# Minibinder substitutions against a bacterial Hsp90 ATPase activator homologue

The target was a bacterial Activator of Hsp90 ATPase homologue 1/2-like C-terminal domain-containing protein, possibly a single domain of it.

Target sequence: MIKVQVTVNAPIQQVWESYNNPSEIQKWNFASEDWYCPHAESDFVVGGRFSSTMSAKDNSFSFDFSGHFTEIIPDEKLAYHIEDGRNVVVLFSTIGKETHIDCSFEPEHENPEALQQEGWQAILNNFKSYVENKS

Starting 88-residue minibinder: SLSEEEKREILEEIVEMLKEMLERKEEKTEEIKELEKELEEIAKEEEISKELVKRLKRTYYQILKLLKAKAGNVSPRIMKMFRELMKN

Structure prediction before any mutation:
Amino acid sequence: MIKVQVTVNAPIQQVWESYNNPSEIQKWNFASEDWYCPHAESDFVVGGRFSSTMSAKDNSFSFDFSGHFTEIIPDEKLAYHIEDGRNVVVLFSTIGKETHIDCSFEPEHENPEALQQEGWQAILNNFKSYVENKS
Amino acid sequence: SLSEEEKREILEEIVEMLKEMLERKEEKTEEIKELEKELEEIAKEEEISKELVKRLKRTYYQILKLLKAKAGNVSPRIMKMFRELMKN
């Protein structure tokens, strides 16, 4: 499992909502400012499907990130399978007035693990920036 | 701004990173061979024009597609290097 993490200066309920709300997901779910997320949808229940589209801003390439939820514990835990079967676990905890997010994901074998970690961490950093700039 | 030597170093680093991504594939399909040839041709260019940088970026996206990359596989470091090469 590869691990990425961030601490967000916001209450856990706000962080949970911003992480899982498709209209907000479109604002942060990309690894670089050269990319954007034009579409996100989610059936937010265990067994429900989610899907996000990530596109290069020059519109030359896009791909989908999709899967289904395996566990949802409000304000504590989100777990899901990516379409290729890899497991992801996202843990939320309160630290003072802040929220800590621990994300663990199974690596795929087509790309170097260091590049995977960099990309997933960049998305999580972008999430932090998005939430903190709302306040 | 970057000197021509600095631009060459960055371009060569990107080319090396992309070659490493392709080398992880044990099977050398025709598509992989074409991408490796494209990287070699880009590396041979003496002038680092904005068109050459765009050509290398398209090659990166083609490699991502070949490797069935997902959202987390786009490298922010590589994307930053492209931005640096595009600066005046």

The target site combined hydrophobic side chains (Trp35, Phe61, Phe63, Leu115) with acidic ones (Glu33, Asp34, Glu110, Glu118). The binder met it with helices 1, 3 and 4 and adjoining loops. All structures and effects described here came from computational prediction, and none was measured.

## 1. K57Q and Y61I

Together, K57Q and Y61I were expected to weaken the complex greatly, and were dropped. In helix 3, binder Tyr61 had rested against target Trp35, Ala56 and Phe61, while Lys57 only grazed target Asp58. The variant could not be placed reliably. Losing a ring from an aromatic patch is the likelier cause, although neither substitution was tested alone.

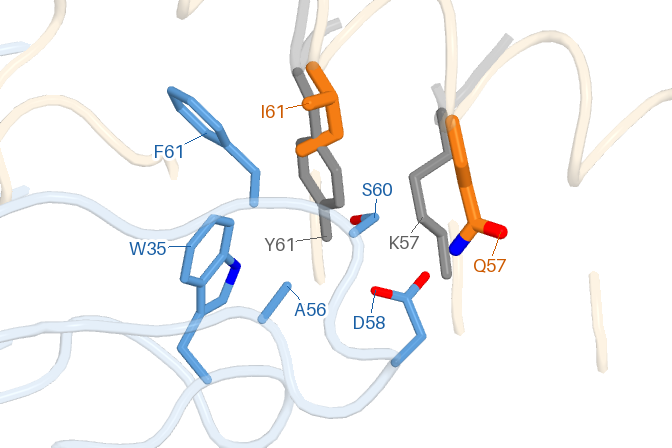
Y61I and K57Q by target Trp35, Ala56, Asp58 and Phe61, with old side chains gray, new ones orange and target residues blue. The close-ups each come from a single predicted structure, whose polar contacts are dashed; the discussion ignores those that don't recur across predictions.

## 2. A69V and M79N

For A69V with M79N, predicted binding showed a loss relative to the running best, still the starting design. Binder loop residue Ala69 had brushed target Phe63 and Asn111, and Met79 in helix 4 had lain against target Ser32 and Asp34. A shorter, polar asparagine may not replace that packing, but no dependable pose emerged to show it.

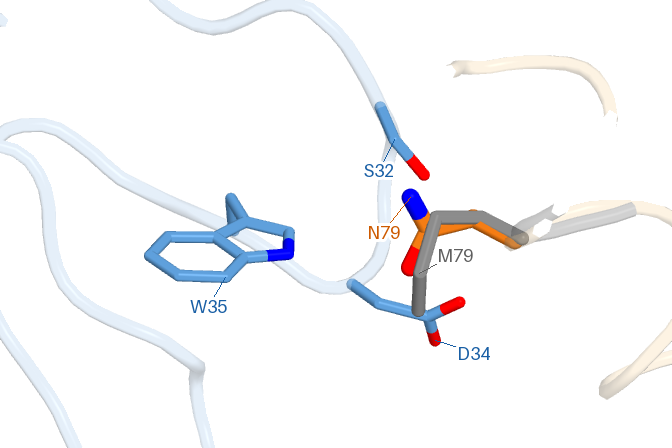
M79N by target Ser32, Asp34 and Trp35.

## 3. K25R

With K25R in the binder, predicted affinity roughly held. Either side chain at this loop position formed a salt bridge with target Glu110, suggesting that the shared positive charge sufficed. Binder Arg77 gained a salt bridge to target Glu118, while binder Asn73 stopped packing against target Asn111. Lys25 stayed.

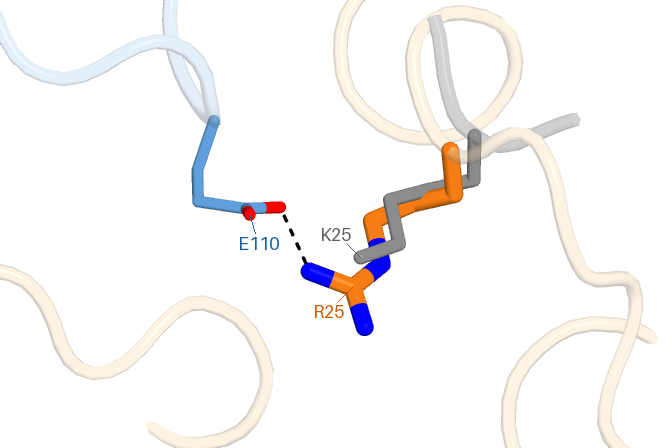
K25R by target Glu110.

## 4. A69G and N73Y

Computed against the running best, A69G with N73Y was positive for binding, and both were carried forward. Binder loop residue Asn73 had hydrogen-bonded to target Glu108 and touched Asn111. Tyr73 instead lay against target Leu115, Gln116, Gly119 and Trp120, hydrogen-bonding to the Gln116 backbone. Glycine leaves a hollow on a helix surface, so target Gly119 plausibly made room for the ring.

Binder Gly69 made no lasting contact but may have helped the loop bend, so the credit cannot be divided. Elsewhere, binder Tyr61 gained a hydrogen bond to target Trp35, and binder Met17 replaced Met21 against target Leu115.

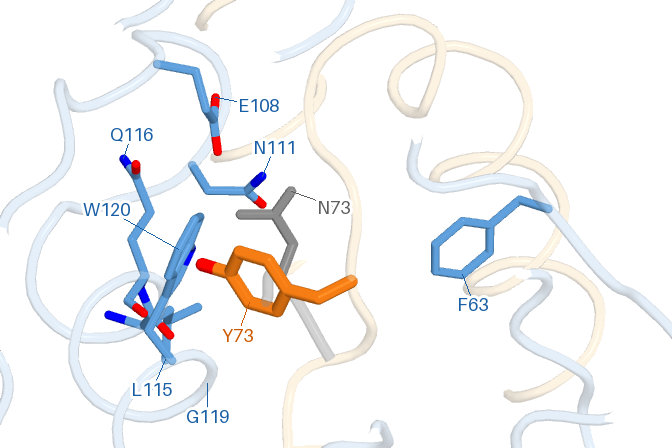
N73Y by target Glu108, Asn111, Leu115, Gln116, Gly119 and Trp120.

## 5. Y73I and R77K

Y73I with R77K was expected to weaken the complex, and neither was kept. Binder Ile73 still reached target Gly119 and Trp120 but lost Leu115 and Gln116, including the hydrogen bond. In helix 4, Arg77 had contacted target Leu115 and paired with Glu118, whereas Lys77 only skimmed Glu118. Either loss could have mattered.

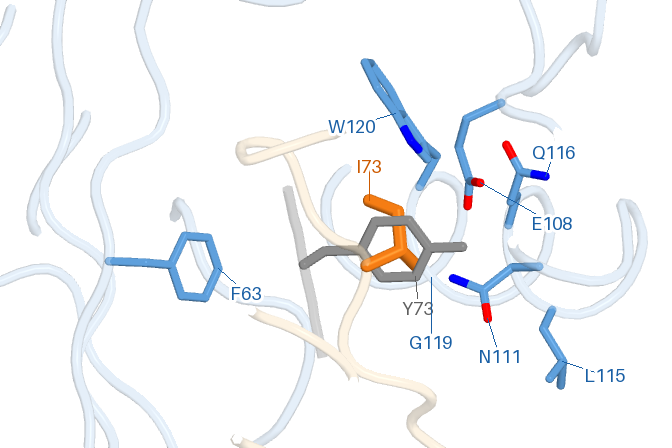
Y73I by target Leu115, Gln116, Gly119 and Trp120.

## 6. R24E

Modelled binding of the R24E variant showed a loss relative to the running best, so Arg24 stayed. This helix 1 arginine had lain along target Glu110, Asn111 and Pro112, which glutamate hardly touched. A shorter side chain and repulsion from target Glu110 are both plausible reasons.

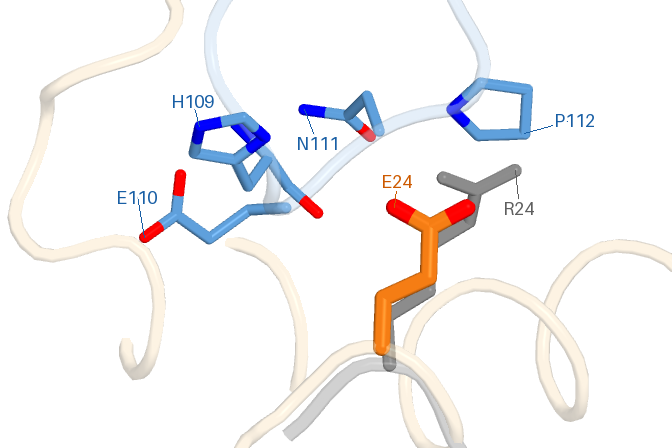
R24E by target His109, Glu110, Asn111 and Pro112.

## 7. K68I and A71V

When K68I and A71V entered the binder loop, predicted affinity stayed about level, and neither was adopted. The original residues had made only glancing contacts. Ile68 now leaned on target Glu110, and Val71 on target Ile82 and Arg86, but the added packing brought no evident net benefit.

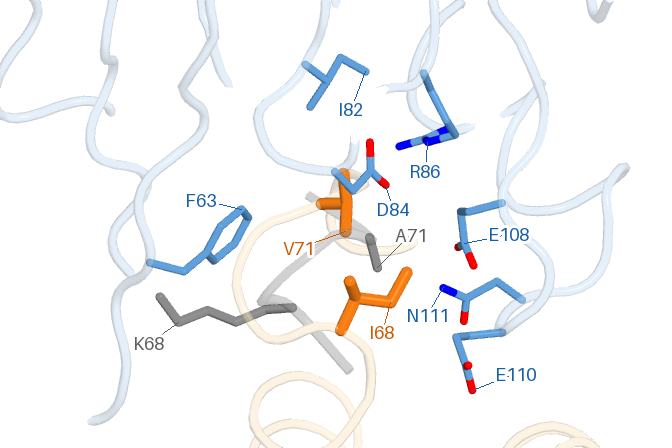
A71V and K68I by target Ile82, Arg86 and Glu110.

## 8. K70Y and S75V

The computed outcome of K70Y with S75V was negative for binding, and the pair was discarded. Binder loop residue Lys70 had contacted target Asp84 and made a backbone hydrogen bond to target Arg86; Tyr70 merely brushed target Phe63 and Glu108. Binder Val75 met target Leu115 more fully than serine had, but Tyr61 lost its hydrogen bond to target Trp35. The lost polar contacts may have outweighed the new packing.

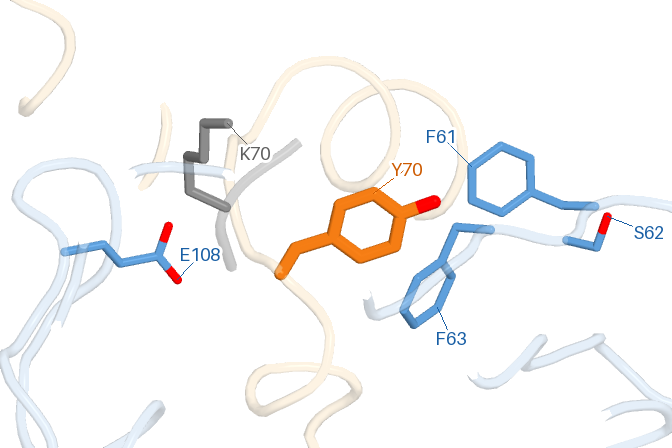
K70Y by target Phe63 and Glu108, with the old binder overlaid on the new pose.

## 9. K70P and Y73K

K70P with Y73K was expected to weaken the complex, leaving the running best in place. Binder Pro70 traded lysine's contacts with target Asp84 and Arg86 for Trp120. Binder Lys73 left the target helix that tyrosine had covered and settled against target Phe63. A flexible, charged chain probably replaced the ring poorly, though proline may also have distorted the loop.

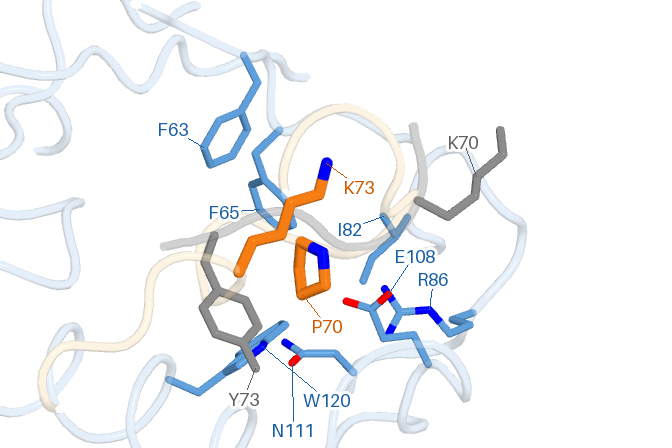
Y73K and K70P by target Phe63, Arg86 and Trp120.

## 10. E20D and L67Q

For E20D with L67Q, predicted binding showed a gain, making this the running best. Binder position 20 in helix 1 only grazed target Pro112, before and after. In helix 3, Gln67 kept leucine's packing against target Glu110 and added a hydrogen bond to target Asn111. An amide suits this polar loop and is the likelier contributor, although it was not tested alone.

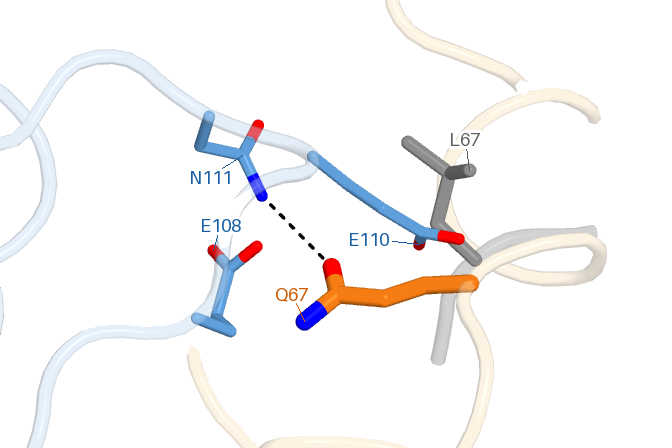
L67Q by target Glu108, Glu110 and Asn111.

## 11. Y61I and K68P

With Y61I and K68P in the binder, predicted affinity fell sharply, and both were dropped. Binder Lys68 had made no stable target contact, whereas Tyr61 had hydrogen-bonded to target Trp35 within the aromatic patch. As in design 1, the pose was uncertain. The repeat points toward the lost tyrosine, though proline could also have strained the loop.

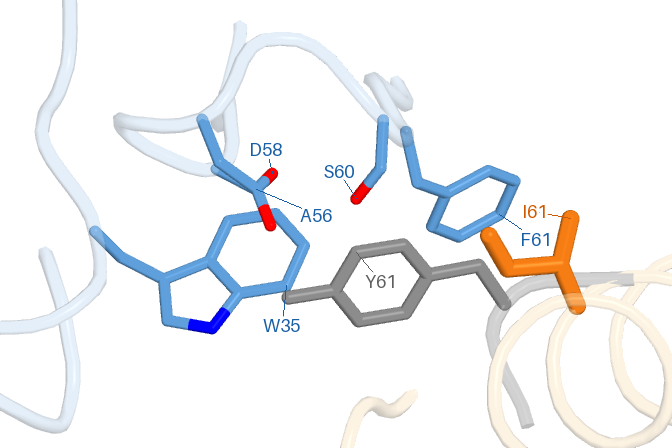
Y61I by target Trp35, Ala56 and Phe61.

## 12. G72V

Computed against the running best, G72V was strongly negative for binding, so Gly72 stayed. This loop glycine had lightly touched target Met54, Phe63 and Phe65. Valine pressed against Phe63, while the hydrogen bonds from binder Tyr61 to target Trp35 and binder Gln67 to target Asn111 disappeared. The loop probably needed glycine's small size or backbone freedom to seat its neighbours.

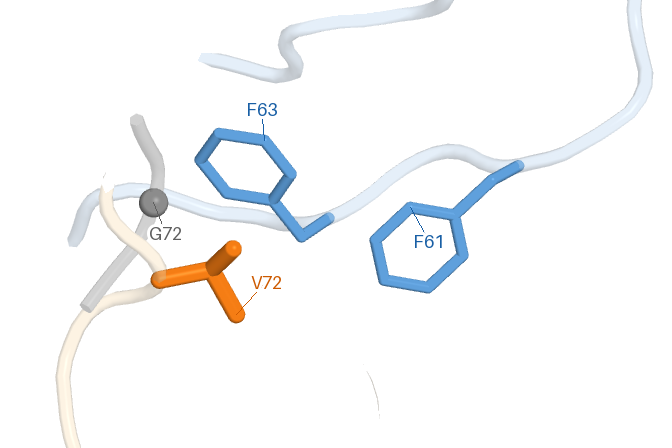
G72V by target Phe61 and Phe63, with the old binder overlaid on the new pose.

## 13. M21Y and R24K

M21Y and R24K, both in helix 1, were expected to weaken the complex greatly and were not kept. Binder Tyr21 packed against target Asn111, which methionine had only brushed. Lys24 reduced arginine's packing along the target loop to a faint touch on Pro112, and binder Arg77 lost its salt bridge to target Glu118. Charge alone may be insufficient at position 24, or the bulky tyrosine may have shifted the binder.

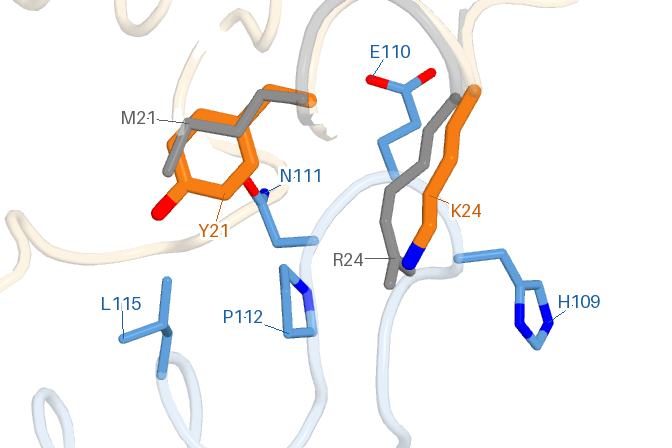
R24K and M21Y by target Glu110, Asn111, Pro112 and Leu115.

## 14. M21Q and L66F

Modelled binding for M21Q with L66F showed a loss relative to the running best, which stood. Binder Gln21 turned methionine's light contact into a hydrogen bond with target Asn111. In helix 3, Phe66 just reached target Glu110, where leucine had no steady partner. Binder Tyr61 lost its hydrogen bond to target Trp35, but the local contacts do not explain the decline.

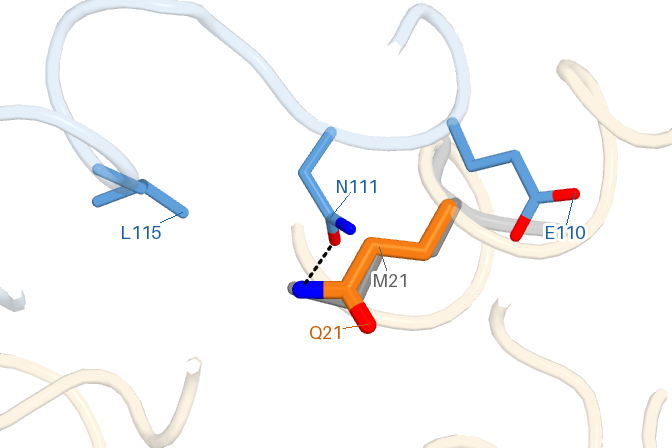
M21Q by target Glu110, Asn111 and Leu115.

## 15. A71P and P76A

When A71P and P76A were introduced, predicted affinity fell, and neither was retained. In helix 4, binder Pro76 had sat against target Glu118, Gly119 and Ala122; alanine only skimmed target Ala31 and Ala122. Binder Pro71 lost alanine's slight contact with target Phe65. Reduced packing or altered loop geometry could account for the result.

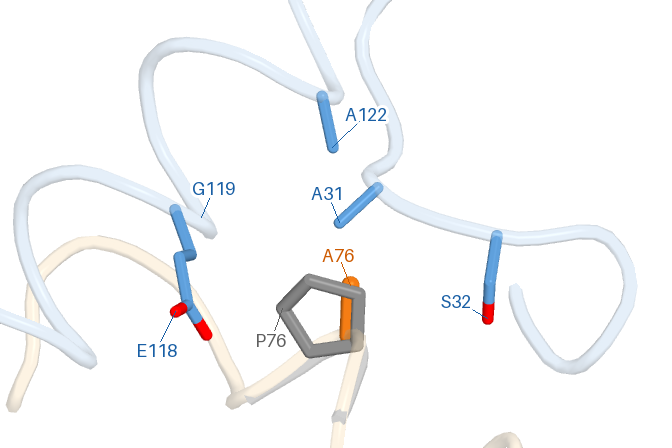
P76A by target Ala31, Glu118, Gly119 and Ala122.

## 16. M86E

The computed outcome of M86E was positive for binding, and this design became the running best. Neither methionine nor glutamate at this helix 4 position made persistent contact with the target, so the contacts do not explain the gain.

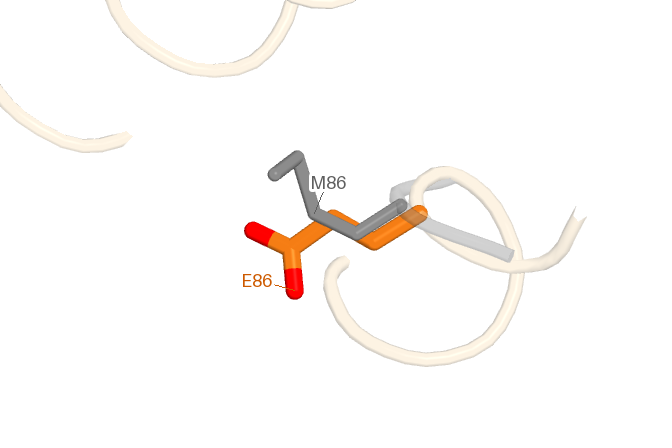
M86E, with no target residue near enough to draw.

## 17. G69A and R77W

G69A with R77W was expected to weaken the complex, and both were dropped. Binder position 69 made only faint contacts either way. Binder Trp77 made a backbone hydrogen bond to target Glu118 but gave up arginine's salt bridge there and its packing against target Leu115. Losing the charge pair is a plausible cause, as is a stiffer loop.

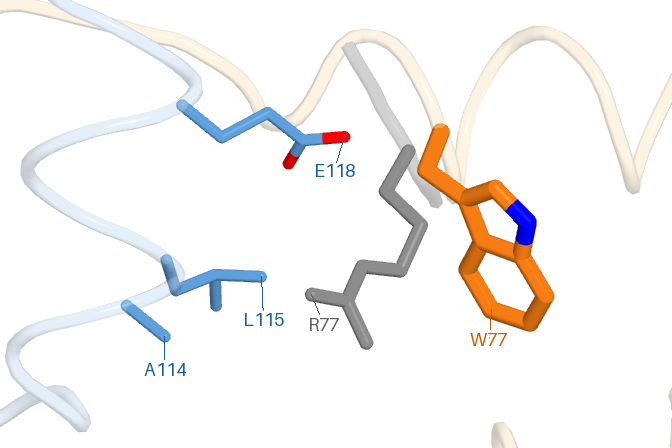
R77W by target Ala114, Leu115 and Glu118.

## The overall best design

Design 16, carrying E20D, L67Q, A69G, N73Y and M86E, was the overall best. It was predicted to bind far better than the starting design, with a confidently modelled interface.

Final sequence: SLSEEEKREILEEIVEMLKDMLERKEEKTEEIKELEKELEEIAKEEEISKELVKRLKRTYYQILKLQKGKAGYVSPRIMKMFRELEKN

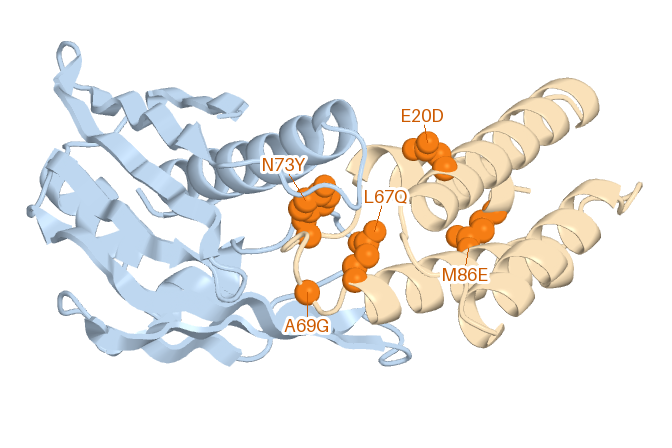
The final complex, with the target pale blue, the binder pale orange and side chains that differ from the start as orange spheres.

## What the target wants from a binder

The predictions favored tyrosines that both packed and hydrogen-bonded: binder Tyr61 at target Trp35 and Phe61, and binder Tyr73 on the target helix around Gly119. They also favored binder Pro76 against that helix and a polar Gln67 beside target Asn111. These preferences were inferred from paired substitutions.

Around this core, the favored designs set basic binder residues against target acids: Arg24 and either lysine or arginine at position 25 by Glu110, Lys70 by Asp84 and Glu110, and Arg77 by Glu118. Binder Arg83, never varied, paired with target Glu33 and Asp34. Glycine was favored at binder position 72 and possibly 69, as was glutamate at 86, outside the interface.

The predictions argued most directly against valine at binder position 72 and glutamate at 24, and less directly against replacing either tyrosine, Lys70 or Arg77. New contacts generally brought no predicted benefit when they came with the loss of the hydrogen bond between binder Tyr61 and target Trp35.